Biochemist: The target is a VOC domain-containing protein from Pseudomonadota, and the binder is a 63-residue minibinder.

Target sequence: MFSHIMLGANDIEKSKAFYDATFAELGYKPGVIDPKGRCFYYTDNGVFAITKPINGEPACHGNGSTIGFTVTDPEQGNAWHAAGLANGGTDCEDPPGVRETPSGKLYLAYLRDPSGNKICALKRM

Starting binder: SVNNNMDELVKKLTLNRKEAEDAARIIQAMLENGMTKASIIEMARMLDEYSEDDIRHVIAYLQ

Backbone model:
């Protein structure tokens, strides 16, 4: 479905430290800074990137938006969440855990990255 | 790739040496992360505005 996701960041180095640590728990390599100062995470099924906004305004999160990442199991999701808190992320929503839904059990964990973007780790159990 | 020399690569490109070194570093990262050649060409053209011919020369140099 997606070729790439590009999120705004106010401090590329802080955001890179956050995403390097959280993506390492998901099995991805550290981000690469391009000549324009953007940080890219290349994968075999898509690209995730962070950038200062091209219009020069401060980056802001999209109210009501969430980017979800697949994890293999709750243990990986917990490691992802802990890595985020240790590297400039903040908690949001409910704590990490398995939740009952009408369609079955879901593992969910939520973070805000250093620029306030909401992200989550998800595994359908 | 039989072309392991940056000087030879730059002669084939529309890029100066610094731009060629940046392109090589970026495309190397894409290869190491398992991107296909087609995906590399599309991504590098869209985000970094490289020509397809330059991208193909850099890929050949790196392989």
């Amino acid at each position: 479905m997606f070729s790439h996701i590009m999120l705004g960041a106010n401090d590329i180095e802080k955001s890179k430290a956050f995403y390097d640590a959280t993506f390492a728990e998901l099995g991805y390599k550290p981000g690469v800074i391009d000549p324009k100062g953007r940080c890219f995470y290349y994968t075999d099924n898509g690209v995730f990137a962070i950038t200062k906004p091209i219009n020069g305004e401060p980056a802001c999160h999209g109210n009501g938006s969430t980017i979800g990442f697949t994890v293999t199991d709750p243990e990986q999701g917990n490691a992802w969440h802990a890595a985020g808190l240790a590297n400039g992320g903040t908690d949001c929503e409910d704590p990490p855990g398995v939740r009952e839904t009408p369609s079955g059990k879901l593992y969910l964990a939520y973070l805000r990255d250093p620029s306030g973007n909401k992200i989550c780790a998800l595994k359908r159990m | 790739s039989v072309n392991n020399n940056m000087d030879e690569l730059v002669k084939k490109l529309t890029l100066n040496r610094k731009e060629a070194e940046d392109a090589a570093r970026i495309i190397q990262a894409m290869l190491e992360n398992g991107m296909t050649k087609a995906s590399i060409i599309e991504m590098a053209r869209m985000l970094d505005e490289y020509s397809e011919d330059d991208i193909r020369h850099v890929i050949a140099y790196l392989q």

Where do they meet?

Structural biologist: On a patch of target strands and adjoining loops, with aromatic, aliphatic and charged side chains, facing the binder's second and third helices. Every structure and binding outcome here is computed, not measured.

Biochemist: With the starting binder as the baseline, what does the replacement M43T do?

Structural biologist: Binder M43, in helix 3, rests against target V47. Predicted binding is essentially unchanged, so the baseline stays. Threonine only grazes target Y42 and V47, suggesting that methionine's packing is dispensable here.

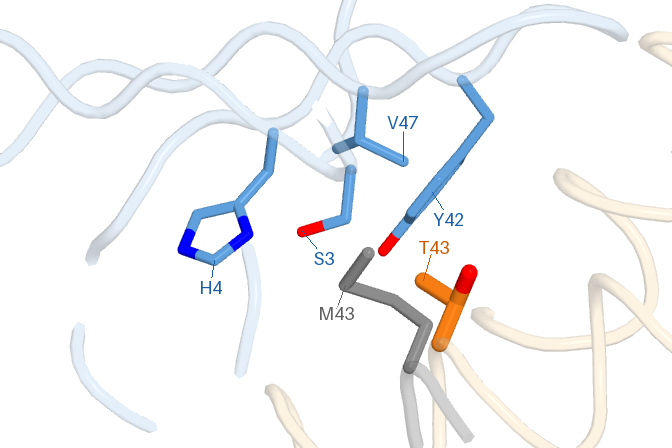
M43T near target H4, Y42 and V47, with the old side chain gray, the new one orange and target residues blue. These views use one predicted model apiece and draw its polar contacts as dashes; the discussion ignores those that don't recur across predictions.

Biochemist: What about A29S+E32L+M35G?

Structural biologist: In helix 2, binder A29 touches target Y42, and E32 has a backbone hydrogen bond to target K29. Binder loop residue M35 lies against target Y42 and V47. This mutant ranks far lower and has no reliable pose. Removing nonpolar cover from target Y42 may contribute, but the replacements cannot be judged separately.

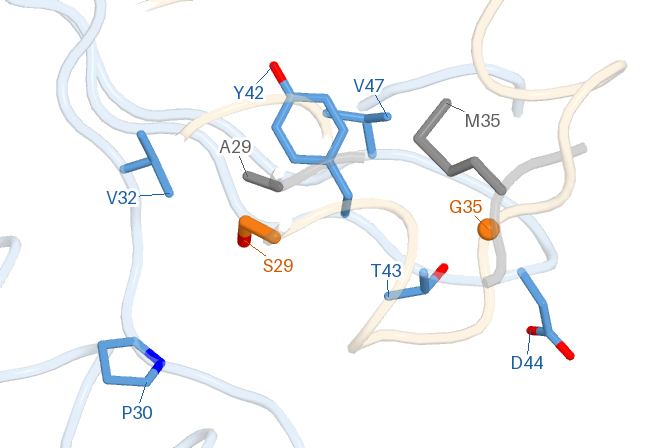
M35G and A29S, with target V32, Y42 and V47.

Biochemist: And E49M?

Structural biologist: Binder E49, in a loop, just brushes target K36. The mutant is a poorer predicted binder, and its placement is uncertain. Losing a negative charge near lysine could matter, though so faint a contact explains little.

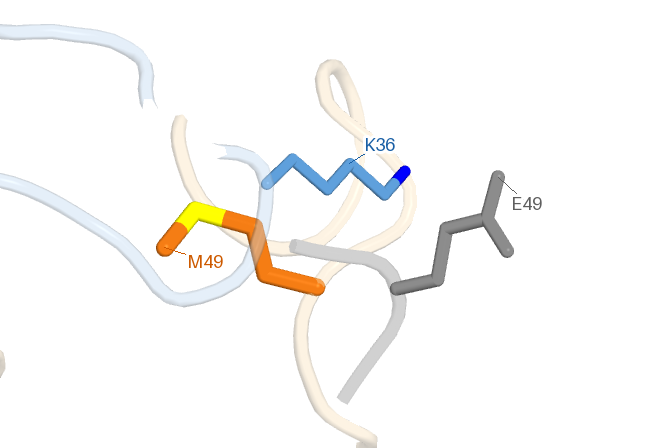
E49M laid onto the earlier design's pose, beside target K36.

Biochemist: How does N33Y fare?

Structural biologist: Binder N33, in helix 2, sits against target K29 and Y42, and its backbone hydrogen-bonds to that of target D44. Predicted binding is greatly reduced. No dependable pose emerges; a ring is probably too bulky where the backbones come so close.

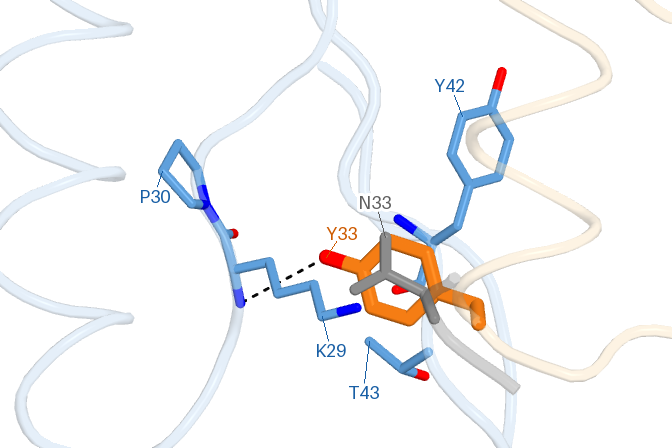
N33Y, with target K29, Y42 and T43.

Biochemist: What happens with L47D?

Structural biologist: Binder L47, in helix 3, contacts target F40 and has a backbone hydrogen bond to target R38. The mutant ranks higher and becomes the baseline. Aspartate forms salt bridges with target K36 and R38, while binder M46 gains contact with target F40. Pairing opposite charges likely helps.

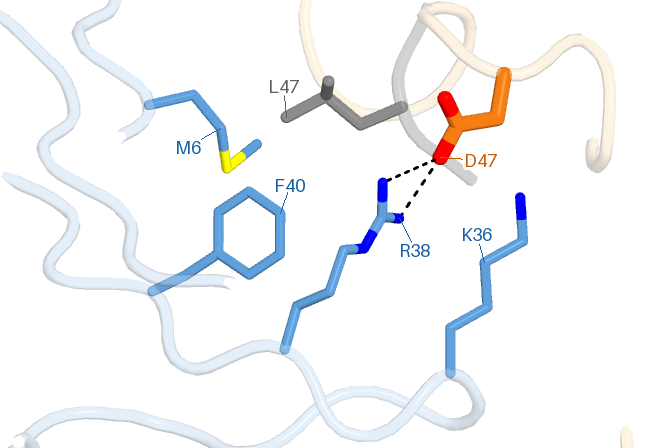
L47D, with target K36, R38 and F40.

Biochemist: And D48H, next door?

Structural biologist: In this baseline, binder D48 has no consistent target contact. The replacement is predicted to diminish binding. Histidine hydrogen-bonds to target D34 and Y42 and lies against target F40, but binder D47 loses its salt bridges, which may outweigh those gains.

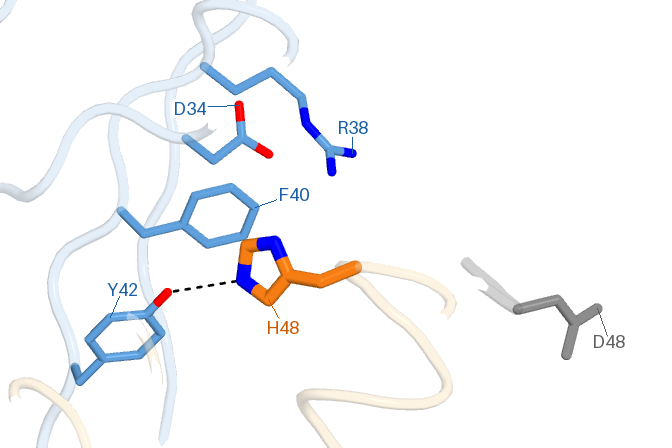
D48H, with the old binder laid onto the new pose beside target D34, F40 and Y42.

Biochemist: What does M43Y do?

Structural biologist: Binder M43 now touches target H4 and V47. This mutant ranks lower. Tyrosine hydrogen-bonds to the backbone of target S3 and still meets target V47, but binder M35 loses its contact with that valine. The larger ring may disturb neighboring packing.

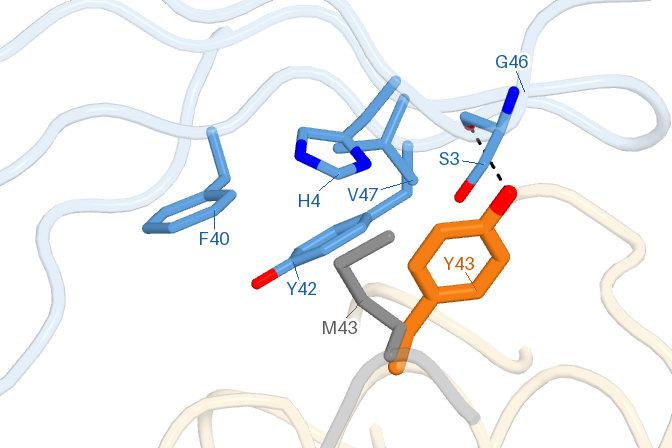
M43Y, with target S3, H4 and V47.

Biochemist: How about D22T?

Structural biologist: Binder D22, in helix 2, leans on target P35. The result is a much poorer predicted binder with no trustworthy pose. Threonine's branched side chain suits helices poorly, and the charge is gone, but the contact alone does not explain so large a drop.

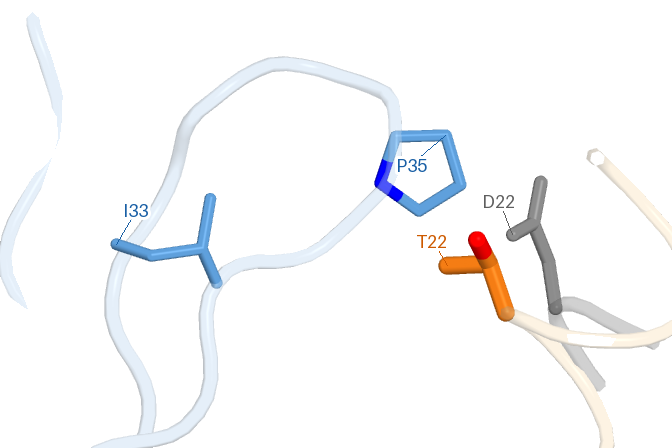
D22T, with target I33 and P35.

Biochemist: And M6P+N33A+D47L?

Structural biologist: Binder M6, in helix 1, has no regular target partner. Binder N33 meets target Y42 and D44, and binder D47 pairs with target K36 and R38. The ranking is about level, so the baseline stays. Alanine keeps the backbone bond to target D44, leucine exchanges the salt bridges for contact with target F40, and proline stays off the interface. Gains and losses could be cancelling.

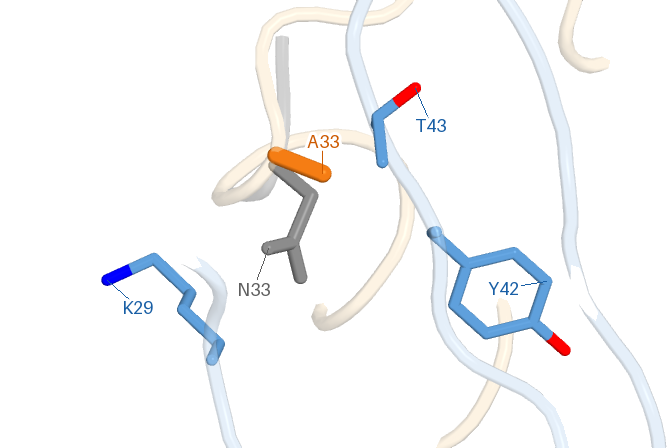
N33A, with target K29, Y42 and T43.

Biochemist: What comes of A29Q+E42R+D47I?

Structural biologist: Binder A29 sits against target Y42, binder E42 in helix 3 has no stable target contact, and binder D47 holds its salt bridges. Predicted binding is sharply reduced, leaving no reliable pose. Glutamine may crowd the interface, or the shift toward positive charge may be unwelcome near target K36 and R38; neither effect is isolated.

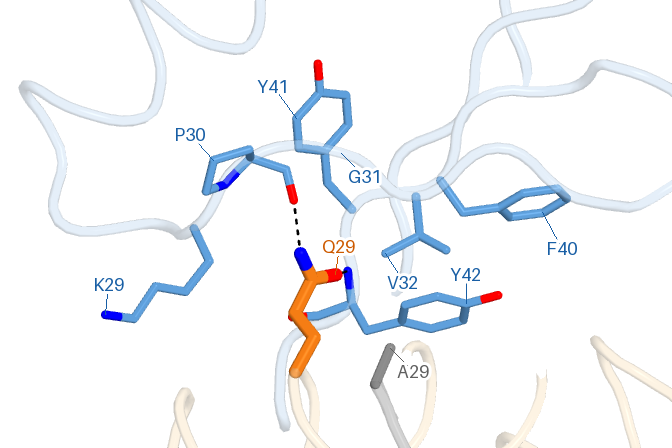
A29Q, with target V32, F40 and Y42.

Biochemist: What about N33G?

Structural biologist: Binder N33 still touches target Y42 and bonds to the backbone of target D44. This mutant is a better predicted binder and becomes the baseline, retaining L47D. Glycine preserves that backbone bond, and binder A29 now reaches target V32, although binder E32 loses its bond to target K29. Removing the side chain probably lets the helix settle closer.

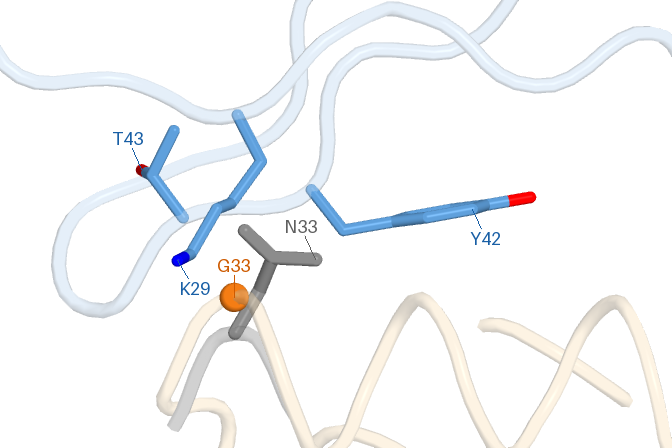
N33G, with target K29, Y42 and T43.

Biochemist: How does D48H do on this baseline?

Structural biologist: Binder D48 still lacks a consistent partner. Predicted binding is again reduced. Histidine engages target D34, F40 and Y42, but binder D47 loses its salt bridge to target K36, and binder M46 leaves target F40. The histidine and its neighboring aspartate seem to favor different arrangements.

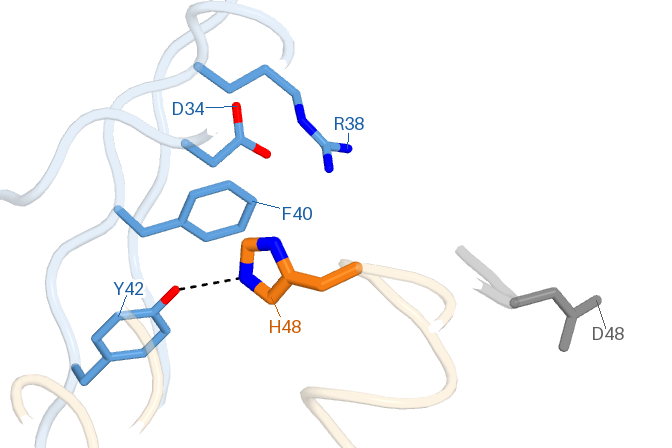
D48H, with the old binder laid onto the new pose near target D34, R38, F40 and Y42.

Biochemist: And M46D?

Structural biologist: Binder M46, in helix 3, lies across target H4 and F40. The mutant ranks lower. Aspartate finds no lasting contact, and binder D47 loses its bridge to target K36. A short, charged side chain is probably a poor substitute for methionine against these rings.

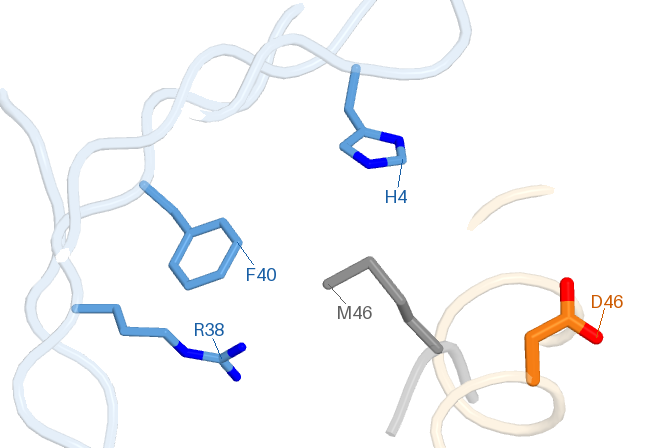
M46D, with target H4, R38 and F40.

Biochemist: What does M43T+D47F+D48H do?

Structural biologist: Binder M43 touches target V47, and binder D48 has no steady partner. Binder D47 pairs with target K36 and R38 but also lies near the like-charged target D34. Together, the replacements are predicted to boost binding, and this becomes the baseline.

Phenylalanine nestles against target H4, M6 and F40, with a backbone hydrogen bond to target R38. Histidine hydrogen-bonds to target D34 and Y42, and threonine meets that same tyrosine. Plausibly, histidine is easier to accommodate once its neighbor no longer depends on salt bridges, but no single replacement can take the credit.

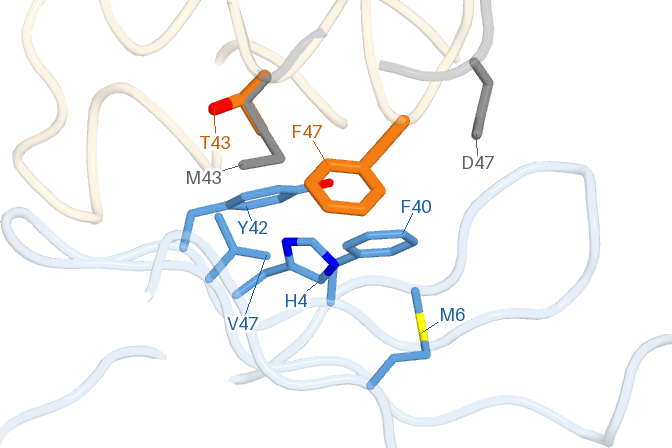
D47F and M43T, with the old binder laid onto the new pose beside target H4, M6, F40 and Y42.

Biochemist: How about G33H?

Structural biologist: Binder G33 bonds backbone to backbone with target D44. This mutant ranks far lower. Histidine contacts target Y42 and T43 and hydrogen-bonds to the tyrosine's backbone, but the bond to target D44 disappears, and binder A29 leaves target V32. As with tyrosine here, bulk likely prevents a close approach.

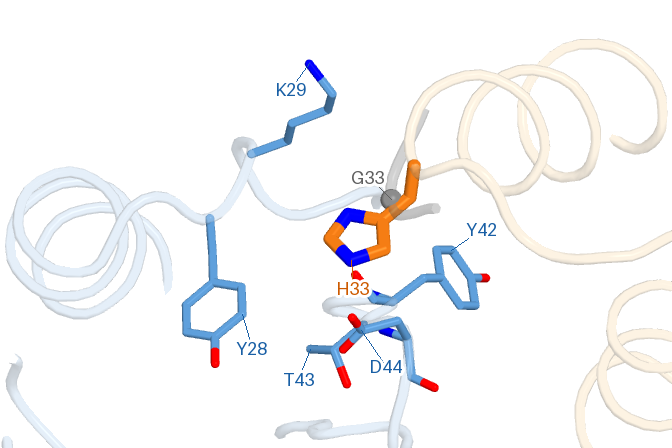
G33H, with target Y42, T43 and D44.

Biochemist: And K18E+G33A+F47L?

Structural biologist: Binder K18, in helix 2, has no persistent target contact. Binder G33 bonds to target D44, and binder F47 covers target H4, M6 and F40. Predicted binding is about the same, so the baseline holds. Glutamate stays off the interface, alanine touches target Y42 without the backbone bond, and leucine meets target H4, F40 and V47. Keeping one position small and the other hydrophobic appears to be tolerated.

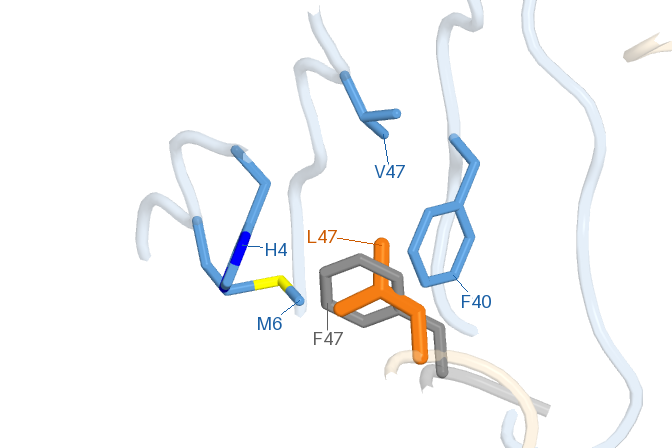
F47L, with target H4, M6, F40 and V47.

Biochemist: Which design comes out best overall?

Structural biologist: The one carrying N33G+M43T+L47F+D48H relative to the start. It is a far better predicted binder than the starting design, with a confidently modelled interface.

Final binder: SVNNNMDELVKKLTLNRKEAEDAARIIQAMLEGGMTKASIIETARMFHEYSEDDIRHVIAYLQ

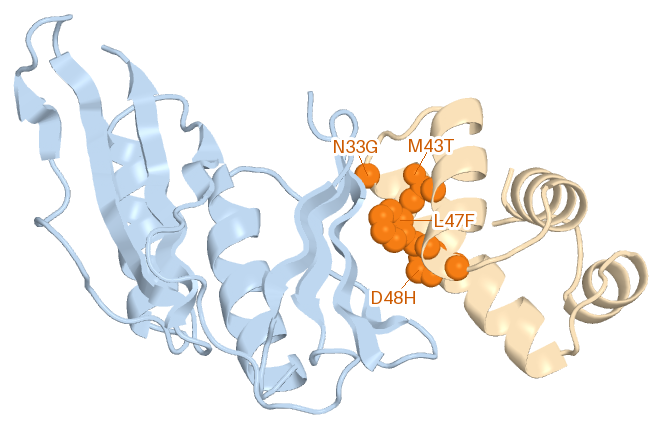
The whole final complex, with the target pale blue, the binder pale orange and side chains that differ from the start as orange spheres.

Biochemist: So what does this target want from a binder?

Structural biologist: The predictions favor close packing around target Y42, supplied by binder I26, A29, M30, M35 and T43. They also favor keeping binder D22 against target P35 and having a tiny residue at binder position 33, where glycine lets the backbone meet that of target D44. Binder R25 hydrogen-bonds to the backbone of target I33, though no mutant tests its importance.

On helix 3, the favored combination puts a hydrophobic residue at binder position 47 against target H4 and F40, beside binder H48 bonding to target D34 and Y42. Aspartate at binder position 47 offers an alternative through target K36 and R38, but combines poorly with that histidine.

In the binder, the predictions argue against rings at 33, tyrosine at 43, aspartate at 46, threonine at 22 and methionine at 49. Several lower-ranked mutants gain hydrogen bonds, so weigh each new contact against what its neighbors lose.